Substitutions in a minibinder against the head-to-tail stopper

The surface that this binder covered on the head-to-tail stopper ran from a group of loops, across strands bearing a tryptophan, to a helical region rich in leucine and arginine. The binder was a helical minibinder of 86 residues. All structures were computed rather than measured, and each effect described here rests on how a structure prediction rated the interface.

Target sequence: MTIVATIPTNLLGALHRYNPIAVNAENAPVRTWTPPKDQRGVLFWFQAAAPPGGAGDPEYIKDRSVDRVELYIPPVLIDIDGNAMDDPGAMDVIDLPDRNSLRGVRPGRAGLLQALDDDRIVWNRYEVQGWPRDYTNGFHLWQPGKVIDLERVT

Starting binder: SNYKEDSKEAIEEVRALLKELSKVASEDDEVAQVLAQQFEIQEKQYDELAAQEEDDDEKQLNLFMVLLNLSILKQQTINKIKKLKQ

Each mutant was made from and compared with the template, meaning the best design so far, initially the starting binder. Residues belong to the binder unless identified as the target's.

The mutant with E13→V and N79→H had far lower predicted affinity. In the template, E13 on helix 1 formed a salt bridge with target R109, and N79 on helix 3 hydrogen bonded to the backbone of target D81. Valine cannot form that bridge, and histidine may have fitted the loop poorly, but the mutant could not be placed reliably enough to tell which mattered.

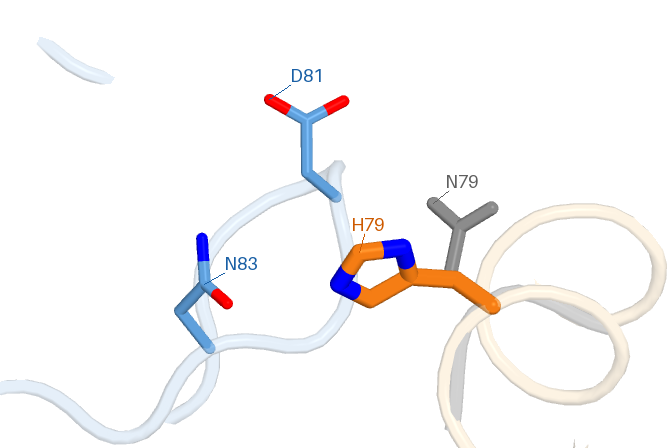
N79→H overlaid on the template's pose near target D81 and N83, with the old side chain gray, the new one orange and target residues blue. The close-ups each come from a single predicted structure, whose polar contacts are dashed; the text goes by what most predictions agree on, which may be fewer bonds.

L61→Y with Q76→H was predicted to destabilize the complex severely. On helix 3, L61 had nestled among target R99, L102, R103 and R106, while Q76 hydrogen bonded to target W45 and the backbone of target D79. No trustworthy arrangement emerged for the mutant, so a poor fit of either rigid ring was only a possibility.

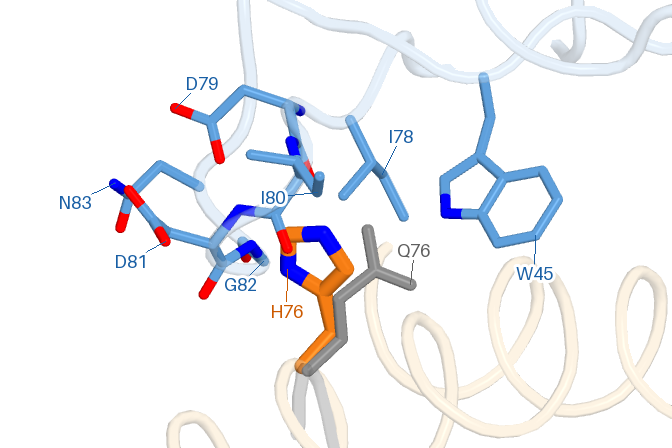
Q76→H overlaid on the template's pose beside target W45 and the target loop from I78 to N83.

A10→L and E48→H left predicted affinity essentially unchanged, and the template was retained. A10 on helix 1 had grazed target R109, and leucine made no lasting contact. On helix 2, E48 had no regular partner, and histidine only brushed target T6. Both positions seemed too peripheral to matter much.

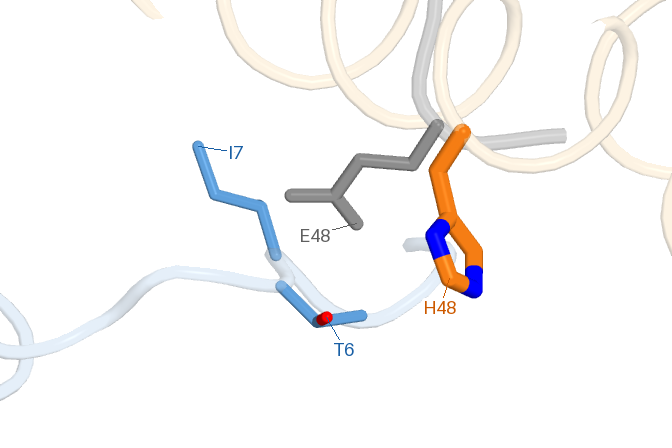
E48→H near target T6 and I7.

Combining Q38→W with E58→D gave what was expected to be a much weaker binder. Q38 on helix 2 had rested against target W45, and E58 on helix 3 had formed salt bridges with target R99 and R103. Tryptophan needs far more room, and aspartate keeps the charge with less reach. Either could have hurt, but the mutant's placement was too uncertain to say.

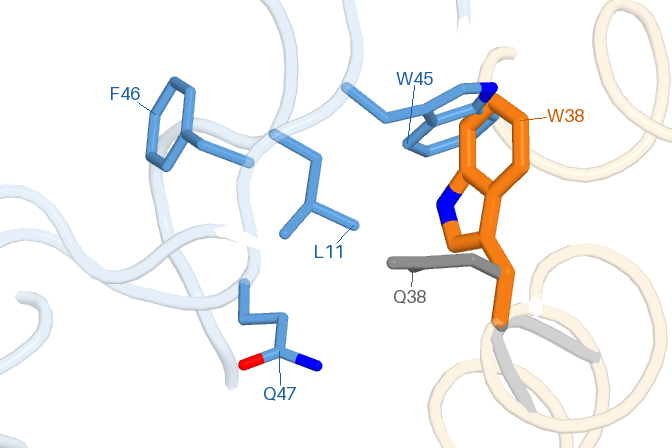
Q38→W superimposed on the template's pose, with target L11, W45, F46 and Q47.

Predicted affinity was also far lower with D57→W and L73→I, both on helix 3. D57 had paired with target R103 and R106, and L73 had touched target W45. The prediction did not settle on a binding position. Removing an acid beside two arginines was a plausible cause, although isoleucine's branching near the backbone might also have mattered.

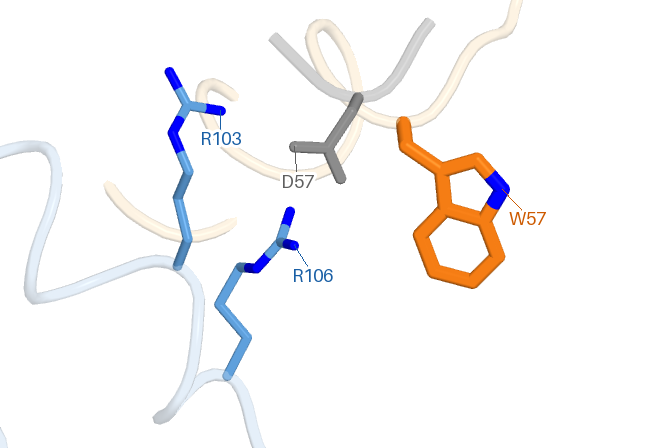
D57→W overlaid on the template's pose beside target R103 and R106.

The pair L35→K and K83→L was predicted to destabilize the complex greatly. L35 on helix 2 had lain against target I78, and K83 on helix 3 had hydrogen bonded to target N83. The substitutions put a charge at a hydrophobic contact and a hydrocarbon at a polar one. Both looked like mismatches, though there was no dependable model of the new contacts.

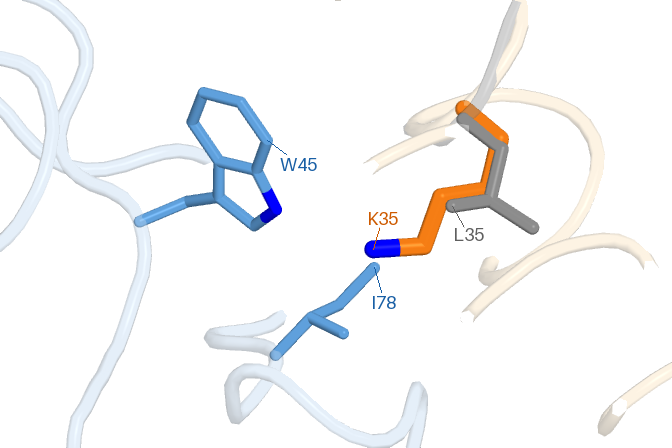
L35→K superimposed on the template's pose near target W45 and I78.

N62→D with M65→I, on helix 3, was predicted to stabilize the complex. The hydrogen bond from N62 to target R99 became a salt bridge, and isoleucine kept methionine's contact with target L102. Elsewhere, S71 met target L112 and K74 came near the like charge of target R109, while L68 lost target L113 and I72 lost target I80. Better charge pairing and a less flexible hydrophobic side chain could each have helped. Both substitutions entered the template.

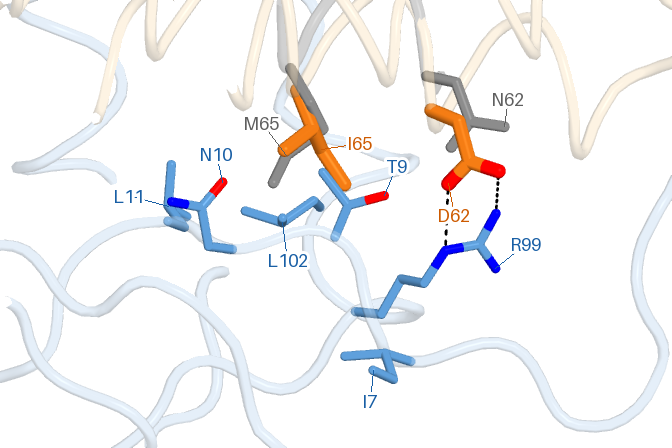
N62→D and M65→I with target residues including N10, L11, R99 and L102.

With V31→I and N69→I, the mutant was expected to be a far weaker binder than this new template. V31 on helix 2 had touched target I78. N69 on helix 3 had hydrogen bonded to both the side chain and backbone of target N10 while lying against target L11 and W45. Isoleucine's side chain cannot make those bonds, which offered an explanation, but without a reliable complex, crowding at position 31 remained possible too.

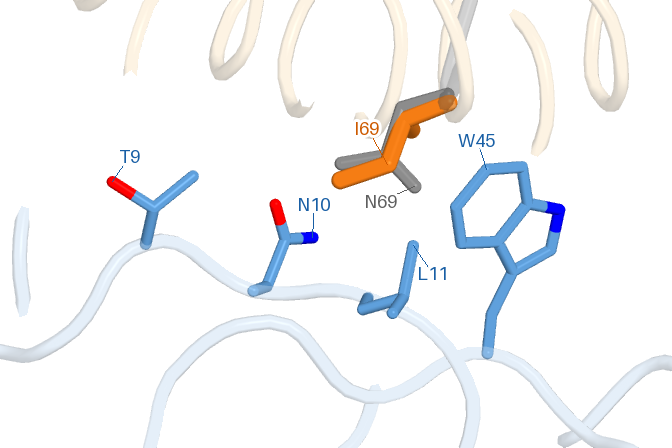
N69→I overlaid on the template's pose among target T9, N10, L11 and W45.

L73→M and Q76→I made no appreciable difference to predicted affinity and were not kept. Methionine leaned on target W45, which L73 only skimmed in this template. I76 gave up glutamine's hydrogen bonds but stayed against target W45, I80 and G82. Helix 1 lost its contacts with target R109, while others appeared, including F64 against target V105. Added packing may have offset the lost polar interactions.

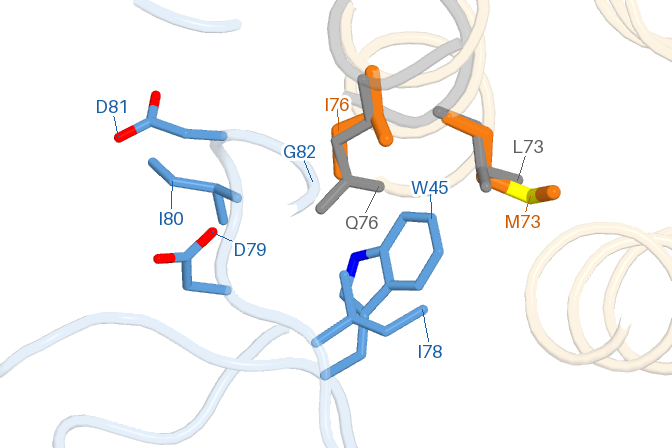
L73→M and Q76→I beside target W45 and the target loop from I78 to G82.

Predicted affinity was lower after V34→I and Q37→R on helix 2. V34 had contacted target P74, V76 and I78, and the larger isoleucine exchanged target I78 for P75. Arginine lay against target Q143, as glutamine had. A poorer fit to the loop was conceivable, but these small contact changes did not clearly explain the decline.

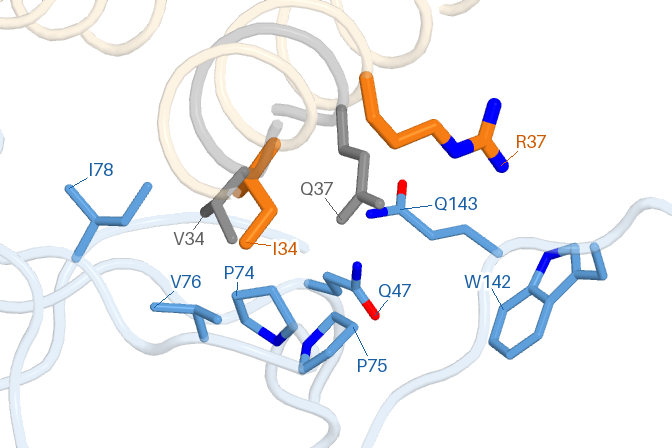
V34→I and Q37→R with target residues including P74, P75, V76, I78 and Q143.

The mutant carrying Q37→I and I72→F was expected to be a stronger binder. Position 37 moved from target Q143 to the hydrophobic target residues L141 and W142. On helix 3, F72 retained isoleucine's contacts with target L12, W45 and L113 and also reached target L43, F44 and I80, suggesting that the ring filled this hydrophobic pocket more fully. V31, V34 and I65 gained contacts with target A84, W142 and L11, respectively. The salt bridges from E9 and E13 to target R109 disappeared, so they were apparently dispensable here. This mutant became the template.

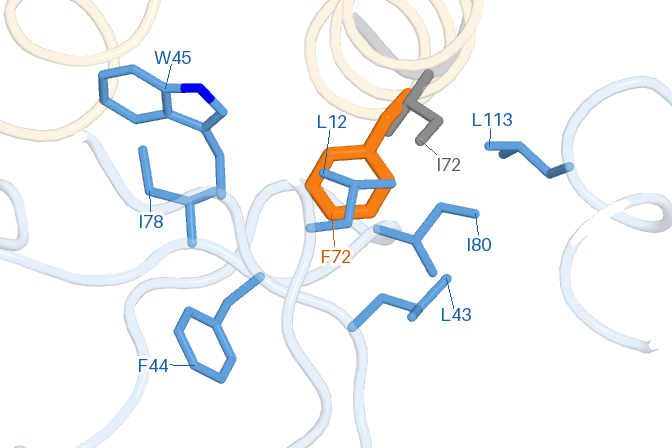
I72→F among target L12, L43, F44, W45, I80 and L113.

E30→A with L35→M was predicted to neither stabilize nor destabilize the complex, so the template stood. On helix 2, alanine kept only a trace of E30's contact with target V76, and methionine took over leucine's place against target I78. Set beside the earlier lysine mutant, this was consistent with position 35 preferring a hydrophobic side chain.

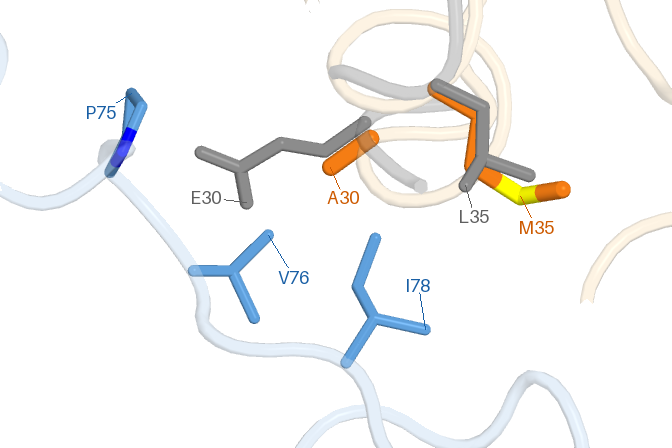
E30→A and L35→M near target P75, V76 and I78.

E30→V and E40→D, both on helix 2, sharply lowered predicted affinity. E30 had touched target V76 and E40 target L141, and the mutant had no credible docked position. Those peripheral contacts did not readily explain so large an effect. Valine and aspartate both favor helices less than glutamate does, so the helix itself may have suffered.

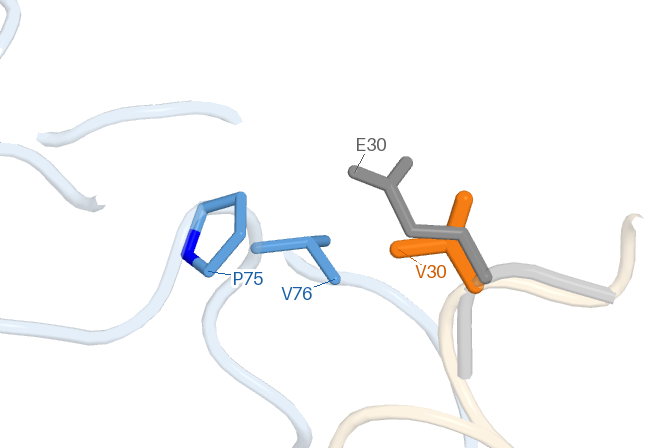
E30→V superimposed on the template's pose beside target P75 and V76.

The reversion I37→Q, together with Q38→N, was expected to bind about as well as the template and was not adopted. Q37 left target L141 and W142 for glancing contacts with target P75, Q143 and P144. N38 stayed on target W45 and added target P74. This hinted that F72 had supplied more of the earlier gain than I37, although compensation by N38 could not be excluded.

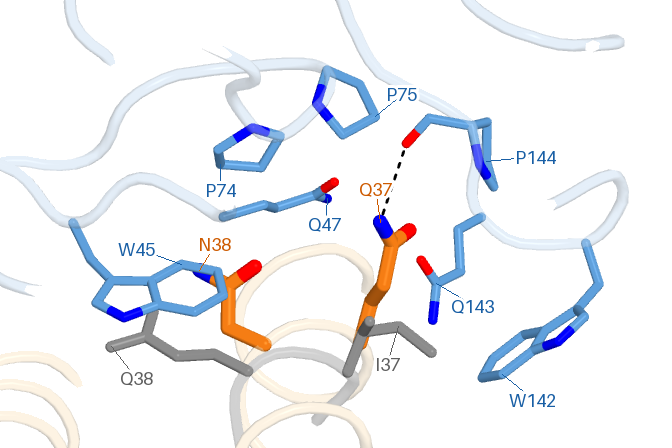
I37→Q and Q38→N with target residues including W45, P74, W142 and Q143.

With E30→R and I41→V on helix 2, predicted affinity held about level, and the template again stayed. Arginine only brushed target P75 and V76, and the smaller valine kept target W45 while losing target Q47. Tolerance of the reversed charge suggested that position 30 did not need an acid.

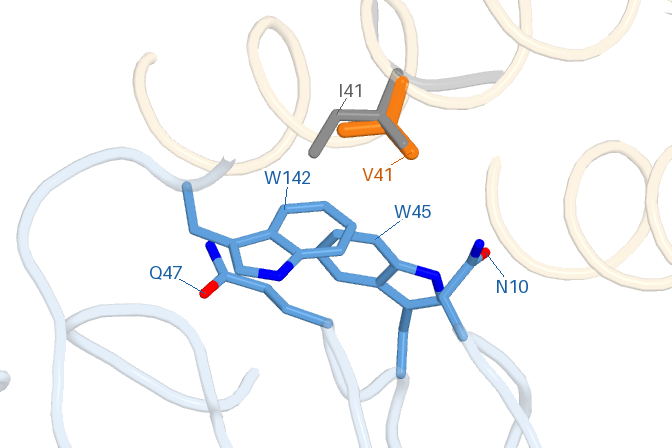
I41→V near target N10, W45, Q47 and W142.

Q38→L with N79→K was predicted to destabilize the complex substantially. Q38 had sat against target W45, while N79 hydrogen bonded to the backbone of target I80 and touched target D81. Neither replacement held a consistent contact, and the binder shifted, separating V31 from target I78 and A84, and V34 from target W142. An amide may have suited one or both sites, but the paired change could not distinguish them.

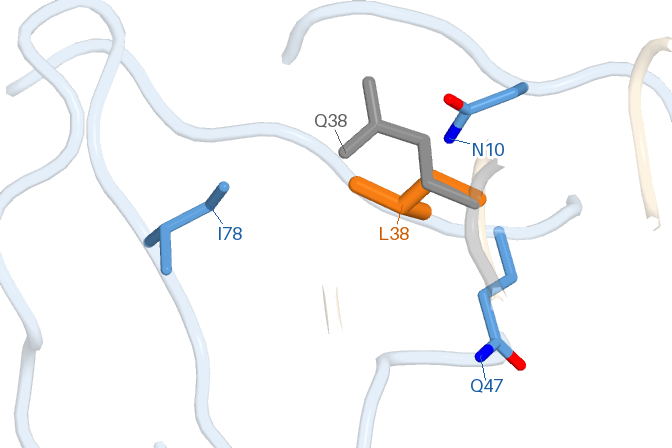
Q38→L near target N10, Q47 and I78, with the template overlaid on the mutant's pose.

The best design overall carried Q37→I, N62→D, M65→I and I72→F. Its predicted affinity was far higher than that of the starting binder, and its interface was modelled with confidence.

Best design: SNYKEDSKEAIEEVRALLKELSKVASEDDEVAQVLAIQFEIQEKQYDELAAQEEDDDEKQLDLFIVLLNLSFLKQQTINKIKKLKQ

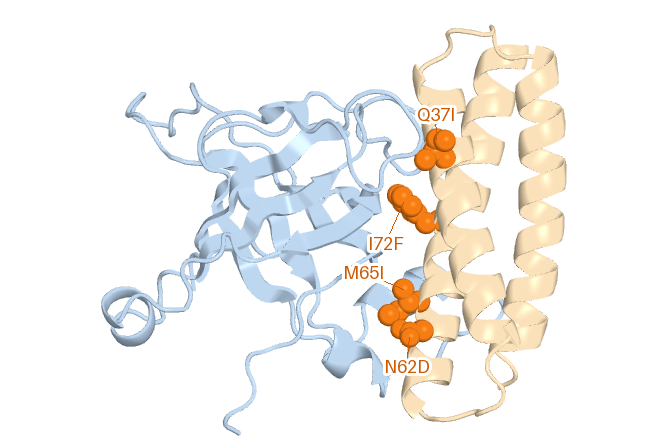
The whole complex, with the target pale blue, the binder pale orange and side chains that differ from the start shown as orange spheres.

For this target, the predictions favored an interface carried by helices 2 and 3. At its center, they favored an aromatic ring at 72 in the pocket around target L12, L43, F44 and W45. Hydrophobic side chains at 61, 64, 65, 67 and 68 covered the target's helical region, and those at 31, 34 and 35 met the loop around target I78. The preferred polar features were acids at 58 and 62 facing the target's R99 and R103 patch, asparagines at 69 and 79 bonding to target loops, and an amide at 38 beside target W45. Positions 10 and 48 were forgiving, and 30, 37, 41 and 76 accepted some replacements.

The predictions argued against a charge at 35, tryptophan or leucine at 38, large rings at 57 or 61, shortening E58, and replacing the asparagines at 69 or 79. Because every mutant carried two substitutions, each of these single-position preferences remained an inference.